# Side-chain replacements in a nanobody against a GYD domain-containing protein

Target, a GYD domain-containing protein from Alphaproteobacteria: MYATSADWSFDSKPDFPDLDNFIANLKAAGAINWHYVMTSETTARTMIVWPDKETAHKALSMVRDDAEATTAQKITSTCEGEIVAGF

Starting nanobody (VHH): QLQLVESGGGLVQAGGSMRLSCAASGTDLIYEMGWHRQAPGKQRELVAKIRWLGSYYDDSVKGRFTISRDNTKNTVYLQMNSLKVEDTAVYYCAALLLRNSDYYYWGQGTQVTVSS

The predicted pose of the binder on its target:
Amino acid sequence: MYATSADWSFDSKPDFPDLDNFIANLKAAGAINWHYVMTSETTARTMIVWPDKETAHKALSMVRDDAEATTAQKITSTCEGEIVAGF
Amino acid sequence: QLQLVESGGGLVQAGGSMRLSCAASGTDLIYEMGWHRQAPGKQRELVAKIRWLGSYYDDSVKGRFTISRDNTKNTVYLQMNSLKVEDTAVYYCAALLLRNSDYYYWGQGTQVTVSS
């Protein structure tokens, strides 16, 4: 399994105007889970688990571009890798 | 393969309203659906599109047209209000698939005619 993460910054906590649709499409694209974690009043971290790197990379650019275009957030860093341990 | 079926076109008087529908069939994941239009003698132009988190509109239709979707039916709608004679065109449903984002799939088009 493969994990992807992005850090986000914003002026205020963003709204997600069509979150249910976003989640449904993300699942259909192969994401195993998705978490949006508030890391401060002006920052957040997204974490997604994927079955493999290929699946993640097919969806990742579009997901990040759509979020930046529609939610008043900017990506400040990214991280990804193979999951070698977990439950 | 993705198939797009449009419906809802026809004749309407200026100032009137009309709703277009586009149903997508197939198992491929769609990340964008939208409407383009082509008036006689003009190039096809974007009207509105909807992605996973939001919608985008051409300036000429903002405030008058609304794109929406039914997540359970894989269908998008274009609500057209305050129609003008210059909105007369063939309206095409268009989609981009997640895996083939370089290629638009197109419907057959539906005629919208706005009479004064």
């Amino acid at each position: 399994m493969y994990a992807t993460s992005a850090d986000w910054s914003f002026d205020s906590k963003p709204d997600f105007p069509d979150l249910d649709n976003f989640i449904a499409n993300l699942k259909a694209a192969g994401a195993i889970n998705w978490h949006y974690v508030m890391t401060s009043e002006t920052t957040a971290r997204t974490m997604i688990v994927w079955p493999d790197k290929e699946t993640a990379h097919k969806a990742l650019s579009m997901v990040r571009d759509d979020a930046e275009a529609t939610t008043a957030q900017k990506i400040t860093s990214t991280c990804e890798g193979e999951i070698v341990a977990g439950f | 393969q993705l198939q797009l079926v449009e419906s809802g076109g026809g004749l309407v008087q200026a100032g009137g309203s009309m709703r277009l529908s586009c149903a997508a069939s197939g198992t491929d994941l769609i990340y964008e659906m939208g409407w383009h239009r082509q008036a006689p003698g003009k190039q096809r132009e974007l009207v509105a599109k909807i992605r996973w988190l939001g919608s985008y509109y051409d300036d000429s239709v903002k405030g008058r047209f609304t794109i929406s979707r039914d997540n359970t039916k894989n269908t998008v709608y274009l609500q057209m209000n305050s129609l003008k004679v210059e909105d007369t065109a063939v309206y095409y449903c268009a989609a981009l698939l997640l895996r083939n984002s370089d290629y638009y799939y197109w419907g057959q088009g539906t005629q919208v005619t706005v009479s004064s």

The site is mostly helical, lying within target stretches Phe16 to Ala29 and Lys58 to Thr71. Numbering is sequential along each chain, without an antibody scheme.

Nanobody Trp52 and Leu53 in CDR2 both rest against target Phe22, while CDR1 and CDR3 reach target Met62. Framework Arg69 forms a salt bridge with target Asp18.

All structures and outcomes here are model predictions, and experiments might disagree. Each variant replaces nanobody residues in the baseline, the best design so far, and is compared with it.

## 1. Leu29→Asn and Tyr31→Val

Problem: How do these CDR1 replacements fare together?

Solution: Predicted affinity decreases. Leu29 covers target Ala28 and Ala29, and Tyr31 meets target Met62. Polar asparagine and smaller valine may weaken this nonpolar packing. The model cannot place the variant reliably, so its contacts are unknown.

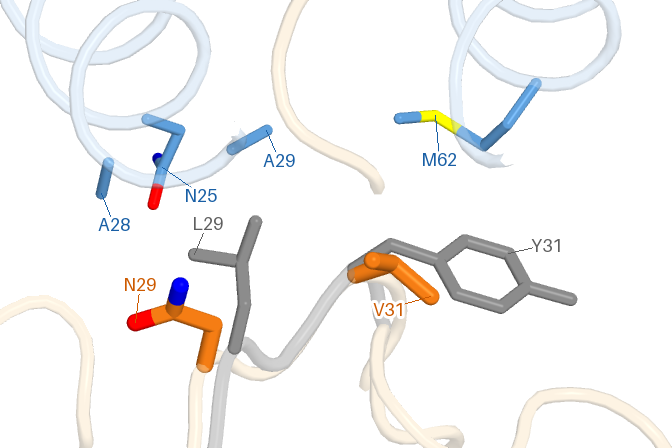
Leu29→Asn and Tyr31→Val, old side chains gray and new ones orange, with target Ala28, Ala29 and Met62 in blue. These views use one predicted model apiece and draw its polar contacts as dashes; the text counts only contacts that most of the models share.

## 2. Arg51→Gly

Problem: What does removing this CDR2 side chain do?

Solution: It is predicted to be deleterious. Arg51 only grazes target Asn21 and Asp66, so contacts explain little. Glycine may loosen the loop.

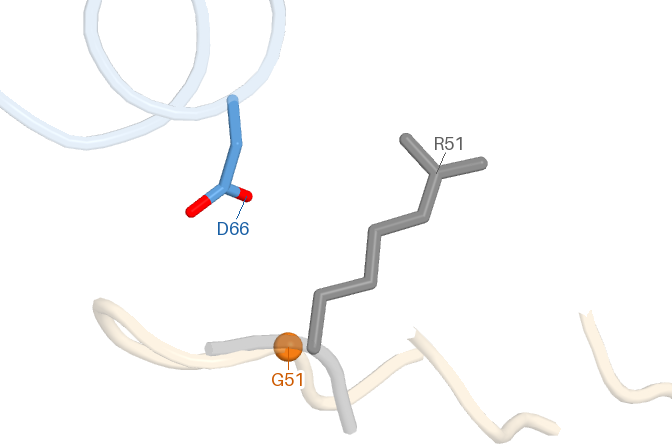
Arg51→Gly beside target Asp66.

## 3. Leu53→Tyr and Leu98→Asp

Problem: What follows from a ring in CDR2 and a charge in CDR3?

Solution: The variant is less likely to bind, by the model. Leu53 lies against target Phe22, Asp66 and Ala67, and Leu98 against target Ala59 and Met62. Either added bulk or charge could disturb these largely nonpolar contacts.

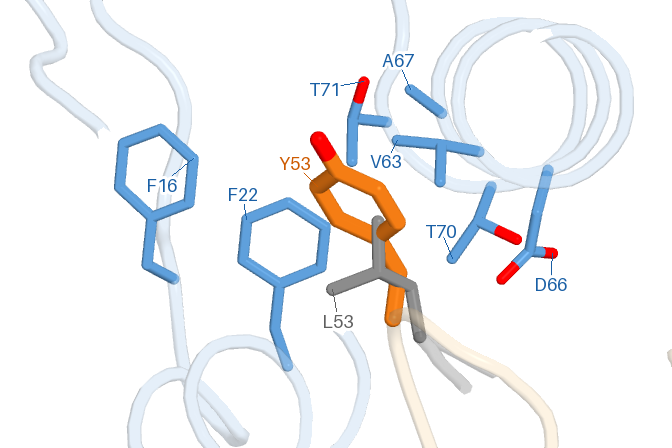
Leu53→Tyr with target Phe22, Asp66 and Ala67.

## 4. Leu53→Ile

Problem: Does switching to leucine's isomer matter?

Solution: Modelled affinity decreases. Isoleucine branches nearer the backbone, which may suit the space by target Phe22 and Ala67 less well despite similar hydrophobicity.

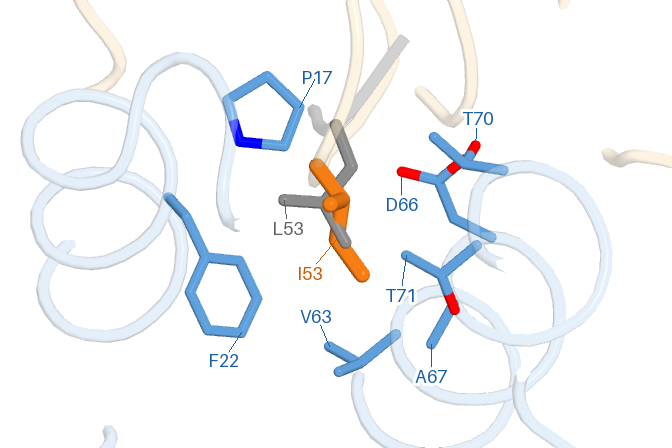
Leu53→Ile near target Phe22 and Ala67.

## 5. Tyr31→Phe and Tyr56→Asp

Problem: What happens when these CDR1 and CDR2 tyrosines change?

Solution: The pair is predicted to be deleterious. Phenylalanine keeps the ring that meets target Met62. Tyr56 skims target Asp66, Ala69 and Thr70, so aspartate there might repel Asp66, though its effect is not isolated.

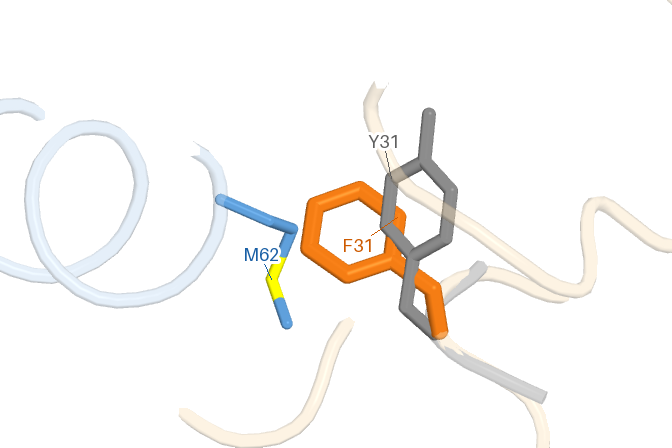
Tyr31→Phe overlaid on the baseline pose, with target Met62.

## 6. Tyr31→Phe and Leu98→Tyr

Problem: How does Phe31 fare alongside a larger CDR3 residue?

Solution: Computed affinity decreases. Both original residues touch target Met62, and Leu98 also meets target Ala59. Tyrosine at 98 may crowd this helix.

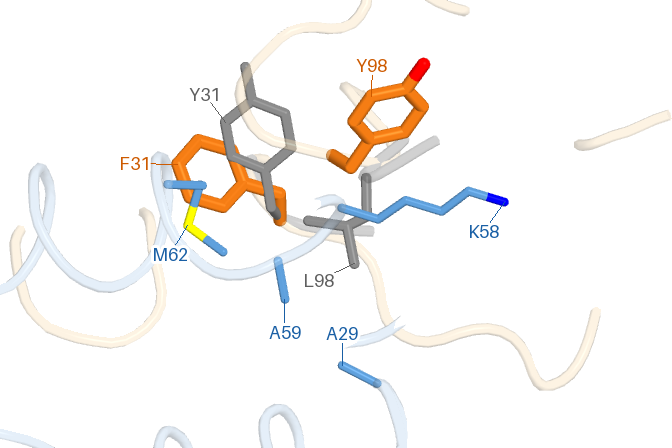
Leu98→Tyr and Tyr31→Phe overlaid on the baseline pose, with target Ala59 and Met62.

## 7. Arg51→Tyr

Problem: What does an aromatic residue do at this CDR2 position?

Solution: The model finds binding less likely. Arginine's marginal contacts with target Asn21 and Asp66 offer no clear reason, though a rigid ring may fit poorly.

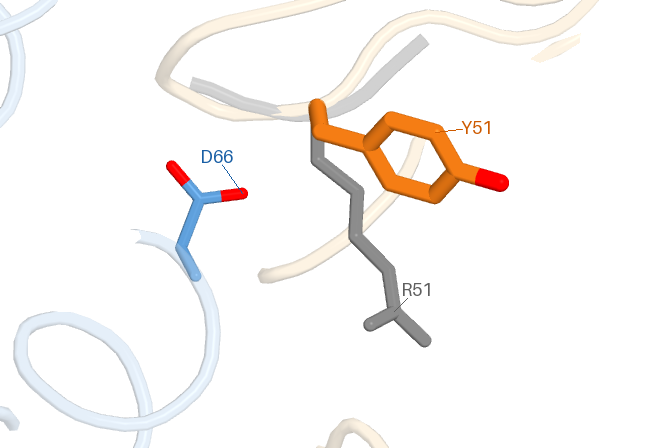
Arg51→Tyr beside target Asp66.

## 8. Leu53→Gln

Problem: How does an amide compare with leucine here?

Solution: Predicted affinity decreases. Glutamine's polar tip is probably a poorer partner for target Phe22 and Ala67. Together with the isoleucine result, this suggests that both shape and hydrophobicity count.

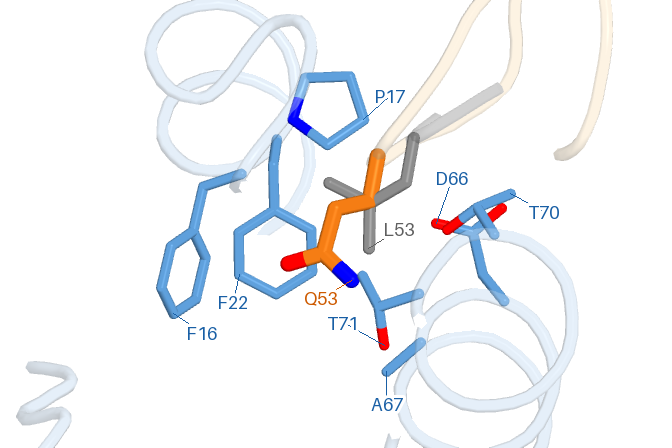
Leu53→Gln with target Phe16, Phe22 and Ala67.

## 9. Trp52→Thr and Leu53→Lys

Problem: What comes of replacing these CDR2 neighbours together?

Solution: The change is predicted to be deleterious. Trp52 spans target Phe22, Asn25, Leu26, Met62 and Val63. Threonine probably covers less of that surface, while lysine brings charge to a nonpolar spot.

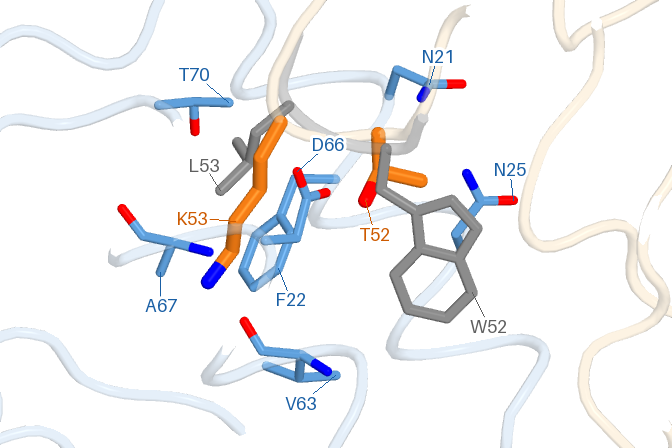
Trp52→Thr and Leu53→Lys overlaid on the baseline pose, with target Phe22, Val63 and Ala67.

## 10. Leu29→Thr and Leu53→Arg

Problem: How do a CDR1 hydroxyl and a CDR2 positive charge perform?

Solution: Binding becomes less likely, by the model. Both leucines contact target alanines, Ala28 and Ala29 for the first and Ala67 for the second, so added polarity at either could be responsible.

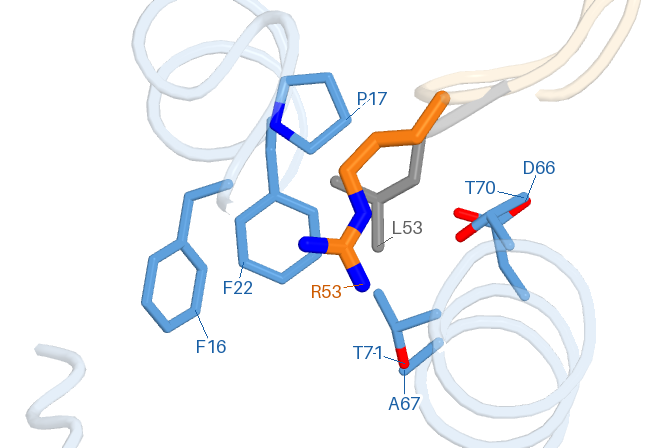
Leu53→Arg near target Phe22, Asp66 and Ala67.

## 11. Leu98→Met

Problem: What does an unbranched nonpolar chain do in CDR3?

Solution: Expected affinity decreases. Compact leucine may fit target Ala59 and Met62 better than the longer, more flexible methionine.

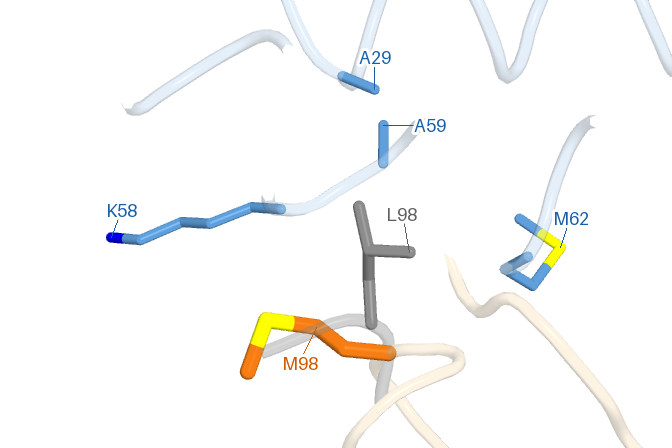
Leu98→Met overlaid on the baseline pose, with target Ala59 and Met62.

## 12. Leu29→Val and Trp52→Tyr

Problem: How do smaller, chemically related residues fare in CDR1 and CDR2?

Solution: Together they are predicted to be deleterious. Valine may fall short of target Ala28 and Ala29, or tyrosine may underfill tryptophan's space between the helices.

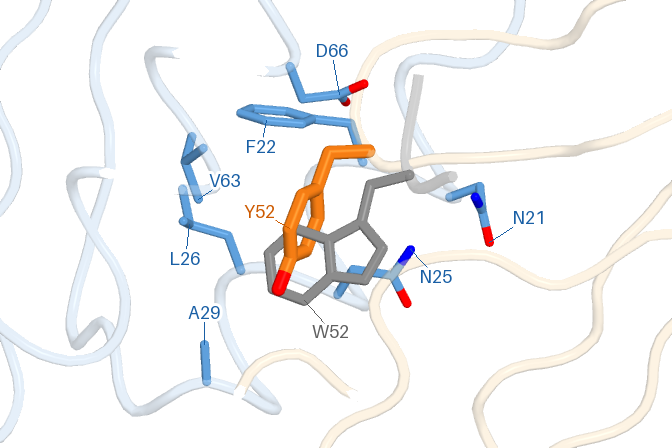
Trp52→Tyr with target Phe22, Leu26 and Val63.

## 13. Leu98→Ser and Arg99→Tyr

Problem: What is the effect of these adjacent CDR3 replacements?

Solution: Predicted affinity decreases, leaving the starting design as the baseline. Tyrosine removes a positive charge near target Lys58, but serine probably sacrifices leucine's packing against target Ala59 and Met62. Like the preceding variants, this one has no dependable modelled arrangement, so these explanations are inferred from baseline contacts.

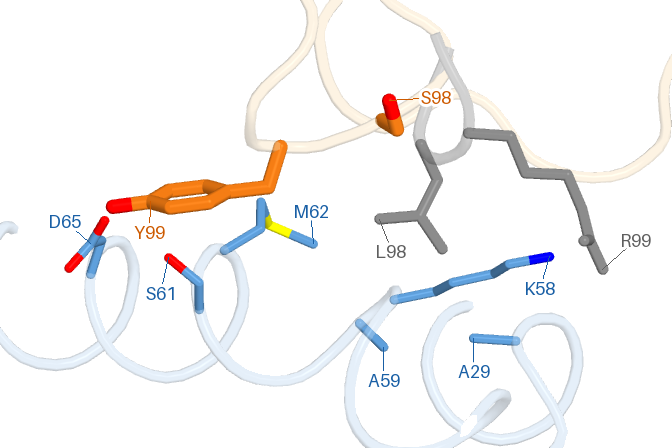
Leu98→Ser and Arg99→Tyr overlaid on the baseline pose, with target Lys58, Ala59 and Met62.

## 14. Leu96→Ile and Arg99→Tyr

Problem: How does Tyr99 fare with a different CDR3 partner?

Solution: The pair is predicted to be beneficial and enters the baseline. Tyr99 rests against target Lys58, plausibly relieving repulsion, and nanobody Ser101 gains contact with target Met62. Neither residue at 96 touches the target consistently, but an indirect contribution remains possible.

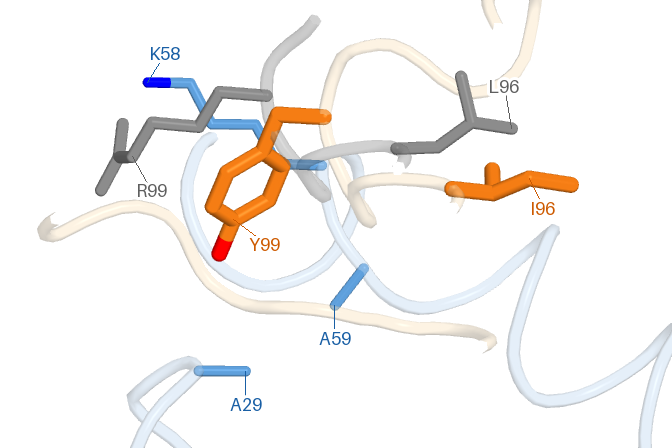
Arg99→Tyr and Leu96→Ile with target Ala29, Lys58 and Ala59.

## 15. Tyr31→Phe

Problem: What does removing this CDR1 hydroxyl do on its own?

Solution: Predicted affinity increases, and Phe31 is kept. In this baseline, Tyr31 touches target Met62 and Asp66 and hydrogen-bonds to the Met62 backbone. Phenylalanine loses that bond but adds target Val63, suggesting that nonpolar packing is worth more here. The losses in variants 5 and 6 may therefore reflect the partner replacements or the older baseline.

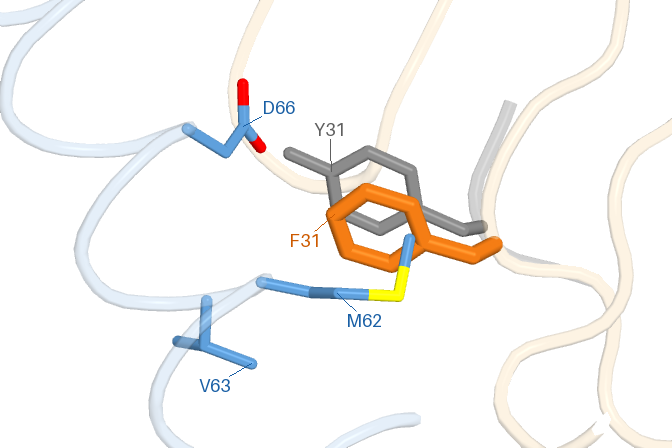
Tyr31→Phe with target Met62, Val63 and Asp66.

## 16. Arg51→Leu and Tyr56→Ile

Problem: What do two aliphatic replacements do in CDR2?

Solution: The variant is more likely to bind, by the model, and becomes the baseline. Leu51 retains the packing that Arg51 now makes against target Asp66. Ile56 reaches target Ala69 and Thr70, whereas Tyr56 has no lasting contact.

Nanobody Leu53 gains contact with target Phe16 and a backbone-to-backbone hydrogen bond with target Asp18, while Phe31 loses target Val63. The loop may sit better, though neither replacement can be credited alone.

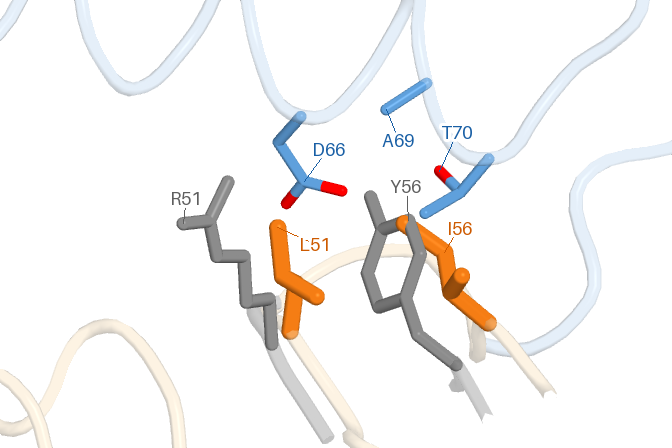
Arg51→Leu and Tyr56→Ile with target Asp66, Ala69 and Thr70.

## 17. Phe31→Leu and Leu51→Pro

Problem: What happens when these CDR1 and CDR2 positions change again?

Solution: Predicted affinity decreases sharply, so the baseline stands. Phe31 contacts target Met62 and Asp66, and Leu51 also meets Asp66. The variant's placement is uncertain, but losing the ring may cost packing, and proline may distort the backbone beside nanobody Trp52.

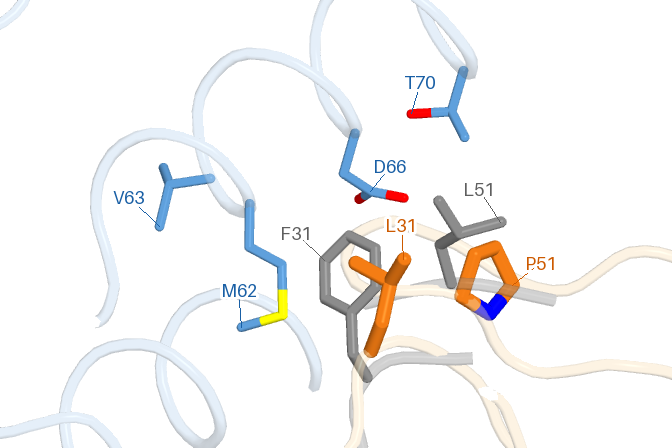
Leu51→Pro and Phe31→Leu with target Met62, Val63 and Asp66.

## 18. Tyr99→Gly

Problem: What does removing this CDR3 side chain do?

Solution: It is predicted to be beneficial, and Gly99 is kept. Packing against target Lys58 gives way to faint contact with Lys58 and Met62. Nanobody Phe31 regains target Val63, and Leu98 trades target Met62 for Ala29. Like tyrosine, glycine avoids arginine's charge, and it may also let the loop settle differently.

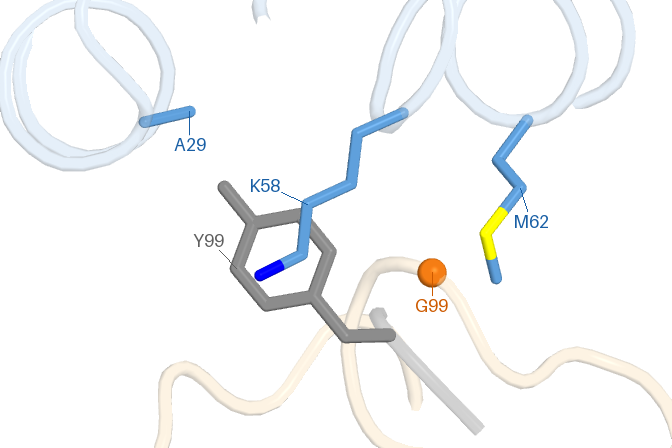
Tyr99→Gly with target Ala29, Lys58 and Met62.

## What the target wants from a binder

The best design overall is variant 18: QLQLVESGGGLVQAGGSMRLSCAASGTDLIFEMGWHRQAPGKQRELVAKILWLGSIYDDSVKGRFTISRDNTKNTVYLQMNSLKVEDTAVYYCAAILLGNSDYYYWGQGTQVTVSS

It carries Tyr31→Phe, Arg51→Leu, Tyr56→Ile, Leu96→Ile and Arg99→Gly. The model is confident of its interface and finds it far more likely to bind than the start.

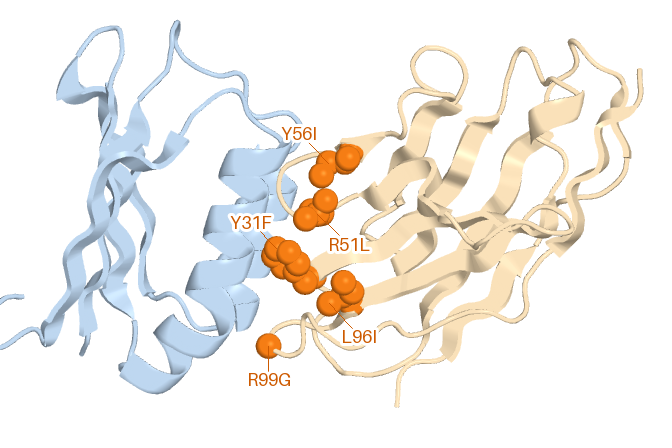
The final complex, with the target pale blue, the nanobody pale orange and side chains that differ from the start as orange spheres.

The predictions favor a hydrophobic CDR2 core. Trp52 covers target Phe22, Asn25, Leu26 and Val63, and Leu53 meets target Phe16, Phe22, Ala67 and Thr71, both supported by backbone hydrogen bonds. Aliphatic Leu51 and Ile56, favored as a pair, flank them at target Asp66 and Thr70.

Around this core, the model prefers phenylalanine at 31 against target Met62 and Val63, leucines at 29 and 98 against target alanines, and a small, uncharged residue at 99. Framework Arg69 and Asn71, never varied, supply polar contacts to target Asp18 and Asn21.

The predictions argue against reshaping Leu53 or Leu98, even conservatively, and against glycine or tyrosine at 51. Paired replacements also suggest avoiding a smaller residue at 52, proline at 51, negative charge at 56 and positive charge near target Lys58.